User: The target is the DNA binding domain of an excisionase family protein: MDEKLLYRVSDVAACLSLSRTKVYELVRSGTLPSVRIGSTRRVRGADLAAYVDSLERVSAEVLAEAVVAR

The starting antibody Fv, numbered sequentially along each chain: VH: QVQLQESGPGLVKPSETLSVTCTVSGGPIFAPNHNWGWIRQPPGKGLEWIGSINSFGFTNYNPSLKSRVTISVDTSKNQFSLKLSSVTAADTAVYYCAREYEEESLDWNKMDSILIDHWGQGTLVTVSS VL: DIQMTQSPSTLSASVGDSVTITCRASQSISDHLAWYQQKPGKAPKLLIYKASTLQSGVPSRFSGSGSGTEFTLTISSLQPDDFATYYCQQDLDTAFTFGQGTKLEIK

Predicted structure:
Amino acid sequence: MDEKLLYRVSDVAACLSLSRTKVYELVRSGTLPSVRIGSTRRVRGADLAAYVDSLERVSAEVLAEAVVAR
Amino acid sequence: QVQLQESGPGLVKPSETLSVTCTVSGGPIFAPNHNWGWIRQPPGKGLEWIGSINSFGFTNYNPSLKSRVTISVDTSKNQFSLKLSSVTAADTAVYYCAREYEEESLDWNKMDSILIDHWGQGTLVTVSS
Amino acid sequence: DIQMTQSPSTLSASVGDSVTITCRASQSISDHLAWYQQKPGKAPKLLIYKASTLQSGVPSRFSGSGSGTEFTLTISSLQPDDFATYYCQQDLDTAFTFGQGTKLEIK
Repeated sequence: MDEKLLYRVSDVAACLSLSRTKVYELVRSGTLPSVRIGSTRRVRGADLAAYVDSLERVSAEVLAEAVVAR
Repeated sequence: QVQLQESGPGLVKPSETLSVTCTVSGGPIFAPNHNWGWIRQPPGKGLEWIGSINSFGFTNYNPSLKSRVTISVDTSKNQFSLKLSSVTAADTAVYYCAREYEEESLDWNKMDSILIDHWGQGTLVTVSS
Repeated sequence: DIQMTQSPSTLSASVGDSVTITCRASQSISDHLAWYQQKPGKAPKLLIYKASTLQSGVPSRFSGSGSGTEFTLTISSLQPDDFATYYCQQDLDTAFTFGQGTKLEIK
């Protein structure tokens, strides 16, 4: 697997199949850490991988319970 | 200085795959903050963004076309290509290749802008039996 | 999908006039709006990005304004070279979408 060291926000959006707006929200909130190199904003590949690894899997049973409870 | 030129067959039969290649000159295709895109325009109609690819192979596709679109880059030839499968008469259009430039914002609270600042001359592709 | 709607569809004016073209987004796009000029048989040319920033080499008689959902392109003191079709485009999210165009014709 070819792992990149630094990603643009637009690269992250394409990679995760999310909108740029959503990735920007994640970056702005600190949920997805980012770095600045001069005037450029980047996401470290390690932080991107850690973010993906932190996501909870959602099962059909969990979704059905959540719908009923609300 | 960057120049873009489309090439490919001008006529494609229905149900076949439309293929257009863009040759980039005046600069390397692998460059920071650049994406390479395709836009089409049916005769007498408006502009429709098809998708883009960066030099790392990450793609974004228009959801309305996504199931039929493949965009690829050949860095050794300094080219990128569009394939659109299962074409119909509705896919008859002038196809433009273009450079998408990301202008980075210094303001941490603002998103970067994406500018389509260089366009090829366009090539008409007609879908006809 | 963010829909972009331009008005008017066609605009007639004379050399020396000032004209305004309006673009509306179906949801807020902040200042993520660009304007393009296209002449018959030619590719579009970027005029303005970030709603109001003039692209290098574009005459100062072109100006843009707006934020959120409503945007305008103003061309002051029209020249013969300005009779063309104009498109707005949002770059907030993919898919990038264009307005349907405004044809500026000589009266």

All structures and binding changes here are computed predictions, not observations.

What happens with VH E102L and E104D?

Model: In CDR-H3, E102 forms a salt bridge with target R8 and hydrogen-bonds to S10, while E104 pairs with target R42 and rests against T40. Predicted affinity falls sharply. The variant cannot be placed reliably, so its contacts are unknown. Removing one charge and shortening the other side chain may disrupt both arginine pairings.

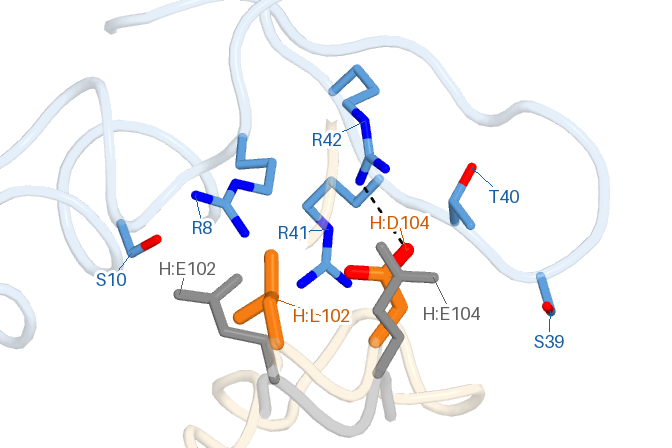
VH E102L and E104D near target R8, S10, T40 and R42, with old side chains gray, new ones orange and target residues blue. Each close-up shows one of several predicted models, with close polar atoms joined by dashes; the description keeps to bonds found in a majority of the models.

User: And VH L106P with N109S?

Model: L106 lies against target S39, and N109 grazes target Y24 and R28. The modelled interaction is essentially unchanged. P106 only brushes S39 and S109 has no stable contact, but VH W108 gains contacts with target S39 and T40 while losing its bond to R41, perhaps an even trade.

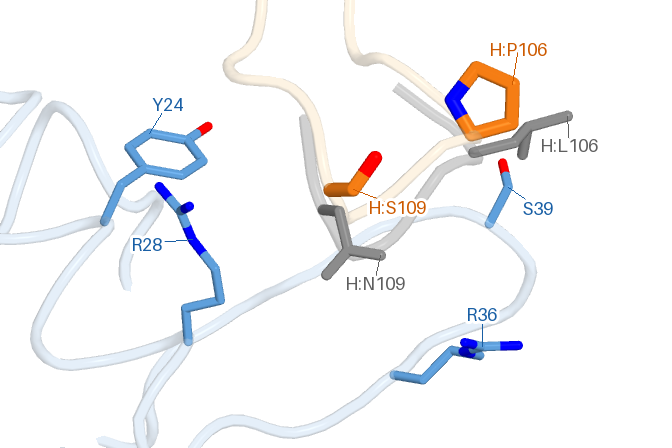
VH L106P and N109S with target Y24, R28 and S39.

User: What about VL D91N and D93E?

Model: In CDR-L3, D91's backbone bonds to target R20, and D93 hydrogen-bonds to target R20 and T21. Predicted affinity holds steady. Those bonds survive, and E93's added contact with target S19 and R20 brings no evident benefit.

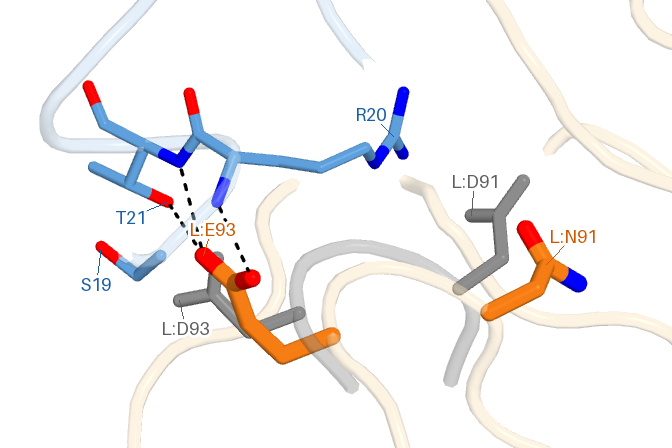
VL D91N and D93E beside target S19, R20 and T21.

User: How do VH N60V and K110Y fare?

Model: N60, in CDR-H2, skims target A14, and K110's backbone bonds to target Y24. The modelled interface improves, making this the parent sequence. V60 sits snugly against A14, and Y110 keeps the backbone bond. Better nonpolar contact or less positive charge near an arginine-rich surface could help, but neither mutation is isolated.

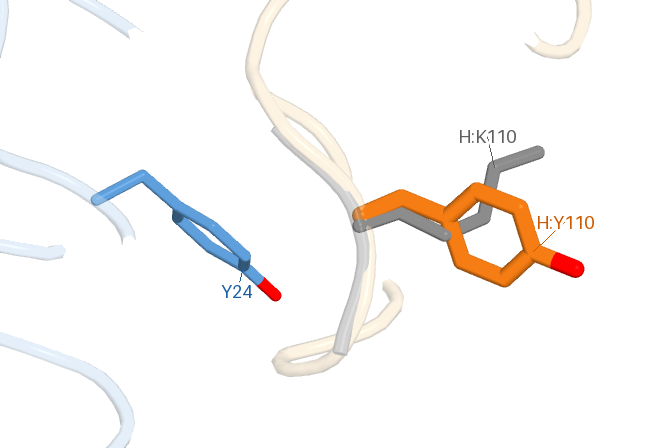
VH K110Y beside target Y24.

User: What does VH D112N do?

Model: D112 bonds through its backbone to target R20. The variant is expected to be a stronger binder and is carried forward. N112's backbone also reaches target Y24, and VH N109's reaches target R28, while other bonds to Y24 and T40 disappear. The neutral amide may let CDR-H3 settle more favorably.

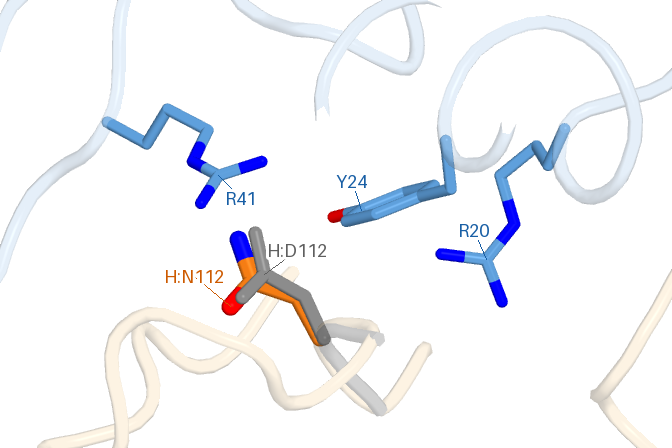
VH D112N among target R20, Y24 and R41.

User: And VH F56Y with Y110F?

Model: F56 nestles against target K4, Y7 and D11, while Y110 now only grazes target Y24 and R28. Predicted affinity stays about level. Y56 adds a bond to target L6's backbone, F110 remains peripheral, and VH W108 loses its bond to target R41. Neither hydroxyl appears decisive.

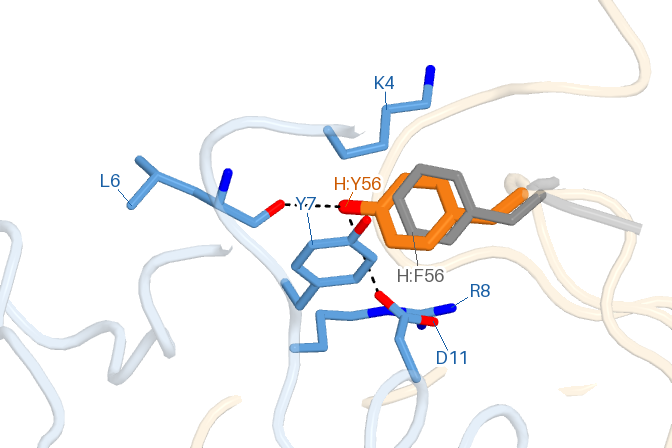
VH F56Y near target K4, L6, Y7 and D11.

User: What about VH N35D?

Model: N35, in CDR-H1, hydrogen-bonds to target R8. The modelled interaction gets stronger, and the parent sequence takes on D35. The hydrogen bond becomes a salt bridge, which apparently outweighs repulsion from nearby target D11.

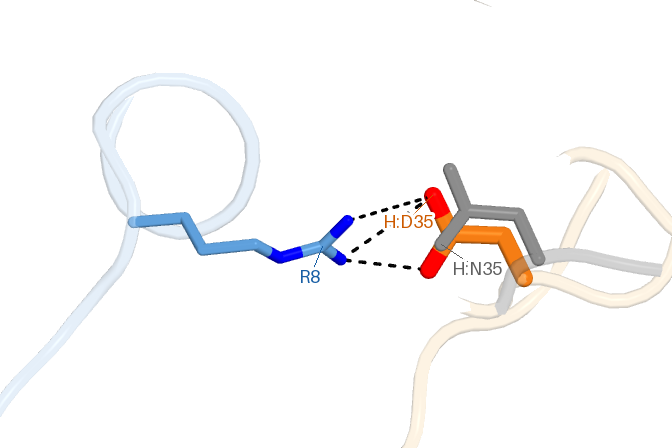
VH N35D facing target R8.

User: How about VH D35M with N109S?

Model: D35 pairs with target R8, and N109's backbone bonds to target R28. This variant is expected to be a much weaker binder. S109 keeps its bond, but M35 hardly reaches R8. The lost salt bridge is the likelier cause, though the mutations come together.

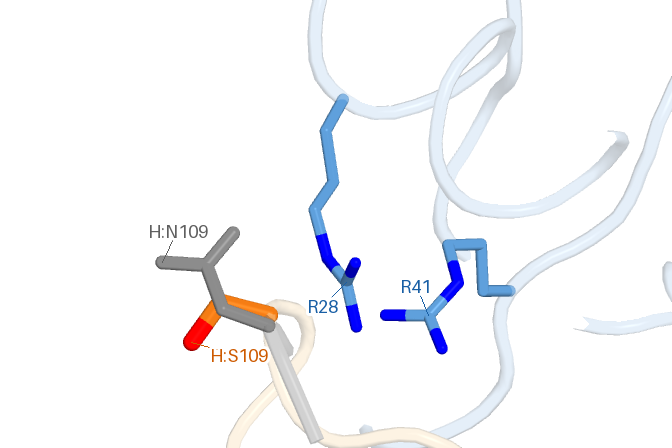
VH N109S near target R28 and R41.

User: And VH E103P with L106A?

Model: E103 has no lasting target contact, and L106 now just brushes target S39. The modelled interface is much the same. P103 and A106 repeat that pattern, suggesting that neither side chain contributes much.

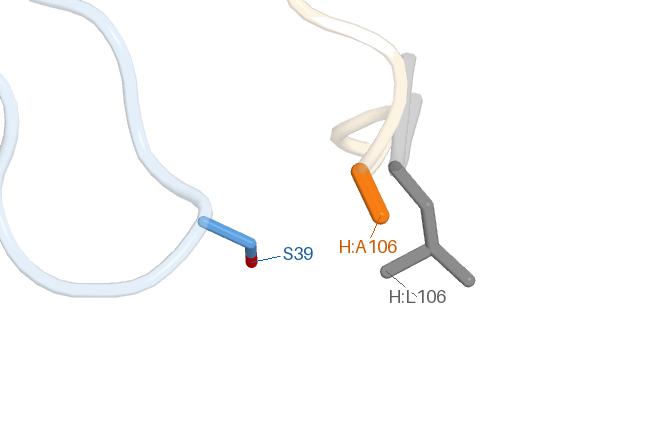
VH L106A beside target S39.

User: What follows from VH N112Y and I114H?

Model: N112's backbone bonds to target R20 and Y24, and I114 leans against R20. The modelled interface deteriorates markedly. Y112 keeps those bonds and adds others to the backbone of target S39 and R41, but H114 largely loses R20. Lost nonpolar contact or strain from the bulky tyrosine could outweigh the additions.

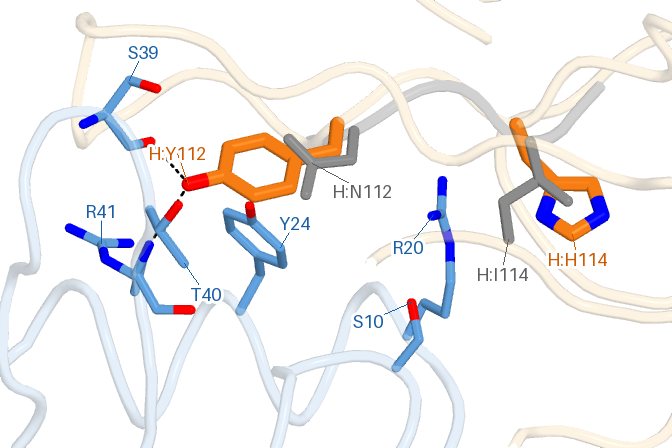
VH N112Y and I114H with target R20, Y24, S39 and R41.

User: What about VL L92Y?

Model: L92's backbone bonds to target R20. Predicted affinity scarcely moves. Y92 instead rests on target T21, and VL D91 gains a salt bridge with R20, while VL D93 loses bonds to the backbone of both target residues. Gains and losses seem to cancel.

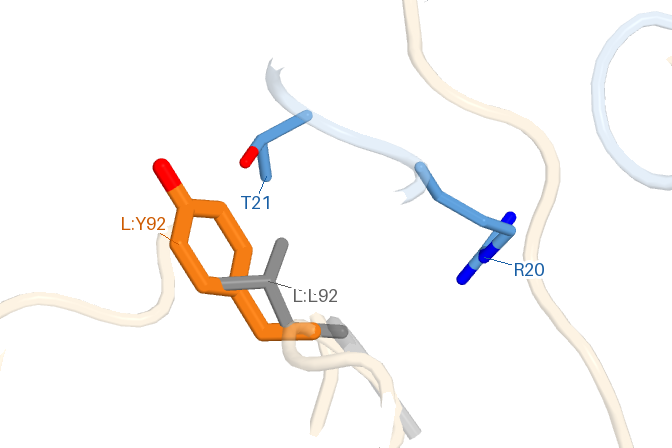
VL L92Y beside target R20 and T21.

User: And VH A31V?

Model: A31, in CDR-H1, makes no persistent target contact. The modelled interaction stays comparable. V31 makes none either, so its extra bulk probably goes unused.

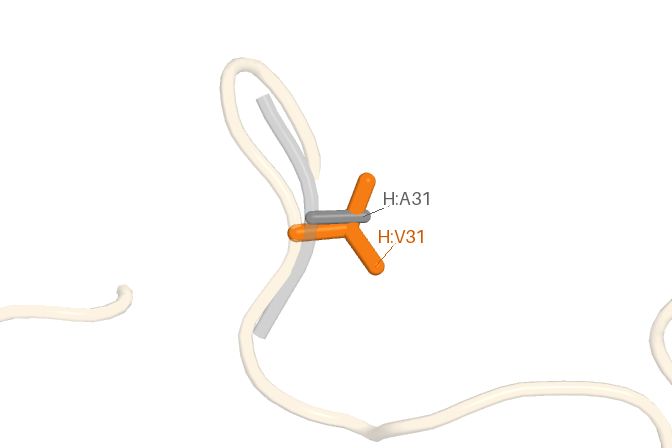
VH A31V, with no target residue close enough to draw.

User: How does VH E102Y fare?

Model: E102 pairs with target R8 and hydrogen-bonds to S10. Predicted affinity falls. Y102 lies against both and bonds to target Y24, while VH V60 loses target A14. Aromatic contact apparently cannot replace the salt bridge, consistent with the earlier variant containing E102L.

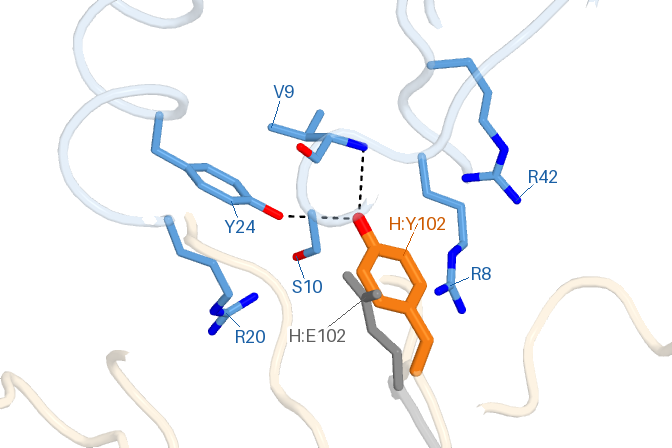
VH E102Y near target R8, S10 and Y24.

User: What about VH F58Y?

Model: F58 covers target A14 and C15. The variant is expected to bind about as well as the parent sequence. Y58 covers the same patch, so the ring probably matters more than the hydroxyl.

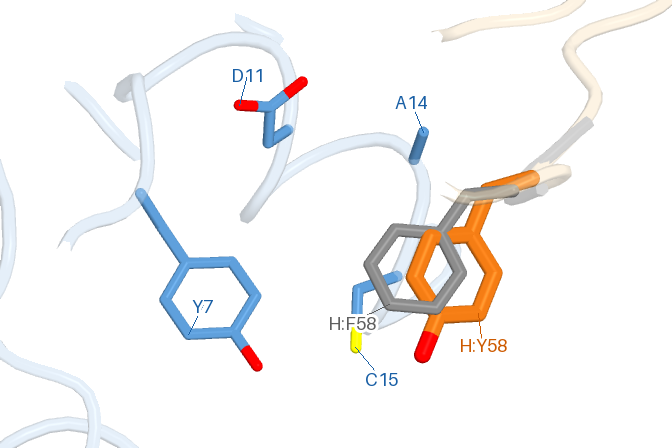
VH F58Y with target Y7, D11, A14 and C15.

User: And VH L106M?

Model: L106 makes glancing contact with target S39. There is no real shift in predicted affinity. M106 fits closer to S39 and its backbone bonds to target R36, but as with proline and alanine, this position seems tolerant.

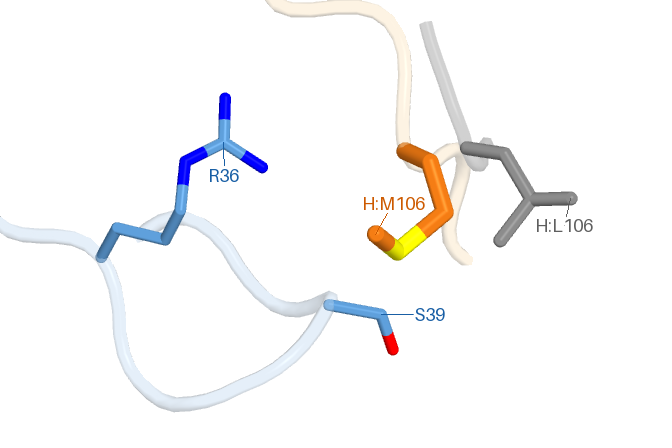
VH L106M near target R36 and S39.

User: What happens with VH S55K and VL L92Y together?

Model: S55, in CDR-H2, has no stable target contact, and L92's backbone bonds to target R20. Predicted affinity rises, and both mutations enter the parent sequence. Y92 again meets target T21, VL D91 pairs with R20, and VH F56 shifts from target K4 to L5. Since L92Y alone makes little difference, S55K or the combination seems responsible. K55 has no steady contact, so the mechanism is unclear.

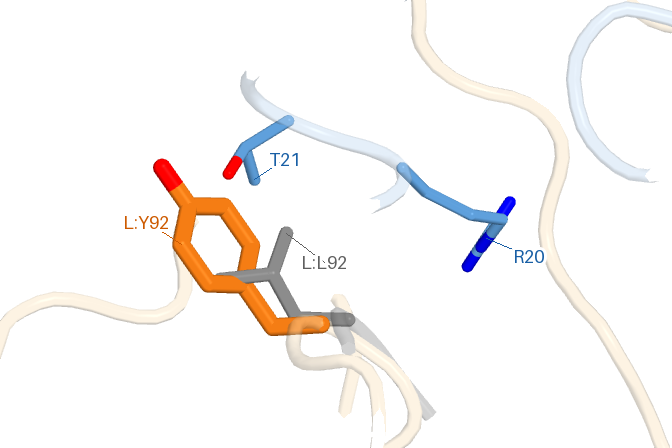
VL L92Y with target R20 and T21.

User: And VL A95S?

Model: A95, in CDR-L3, does not engage the target consistently. The modelled interface neither improves nor deteriorates. S95's hydroxyl finds no target partner, which probably explains this.

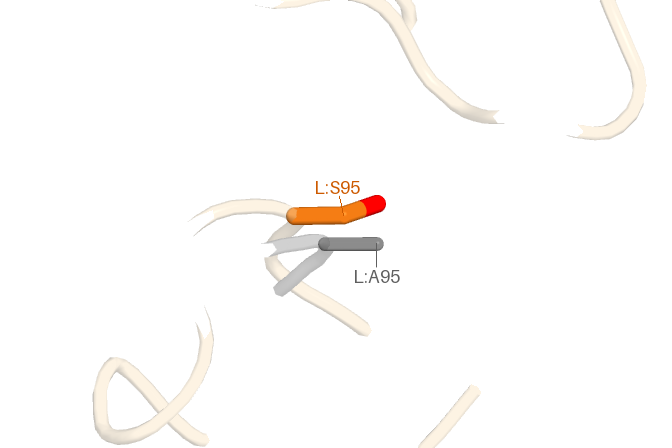
VL A95S, with no target residue within drawing range.

User: What about VH N109Q?

Model: N109's backbone bonds to target R28. Predicted affinity remains similar. Q109 keeps that bond, which presumably depends little on side-chain length.

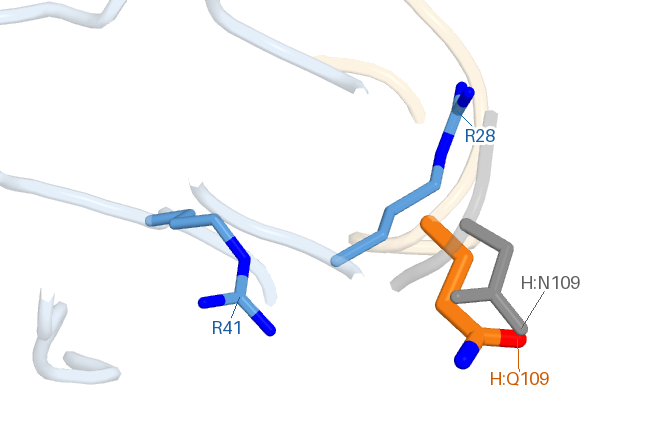
VH N109Q near target R28 and R41.

User: Which design comes out best, and what does this target want?

Model: The best carries VH N35D, S55K, N60V, K110Y and D112N with VL L92Y, and is expected to be a much stronger binder than the starting antibody.

Its sequence is: VH: QVQLQESGPGLVKPSETLSVTCTVSGGPIFAPNHDWGWIRQPPGKGLEWIGSINKFGFTVYNPSLKSRVTISVDTSKNQFSLKLSSVTAADTAVYYCAREYEEESLDWNYMNSILIDHWGQGTLVTVSS VL: DIQMTQSPSTLSASVGDSVTITCRASQSISDHLAWYQQKPGKAPKLLIYKASTLQSGVPSRFSGSGSGTEFTLTISSLQPDDFATYYCQQDYDTAFTFGQGTKLEIK

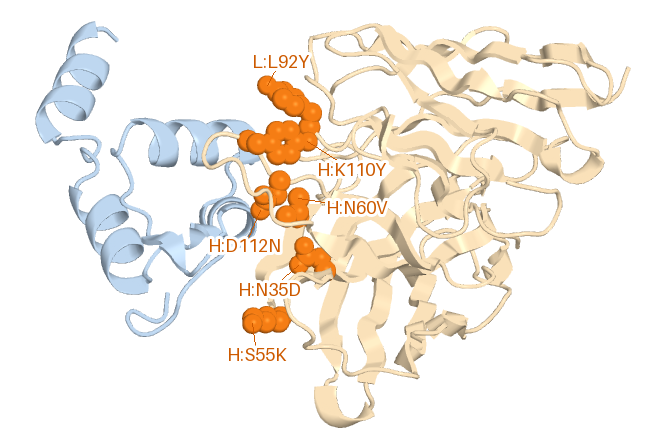
The final complex, with the target pale blue, the binder pale orange and side chains that differ from the start as orange spheres.

The predictions favor acids facing the target's arginines: VH D35 and E102 at R8, VH E104 at R42, and VL D91 at R20, though that last charge is not shown to be essential. They favor aromatic rings at VH 56 and 58 and a small nonpolar residue at VH 60, covering target L5, Y7, A14 and C15.

In CDR-H3, W108 lies against target R36 and R41, while M111 and I114 give nonpolar cover around target R20. Neutral asparagine is preferred to aspartate at VH 112, so acids do not help everywhere. VH 31, 103 and 106 and VL 95 tolerate the mutations tried, without gain.

The predictions argue against removing the acids at target R8 or combining tyrosine at VH 112 with histidine at VH 114. Extra hydrogen bonds alone do not reliably raise predicted affinity.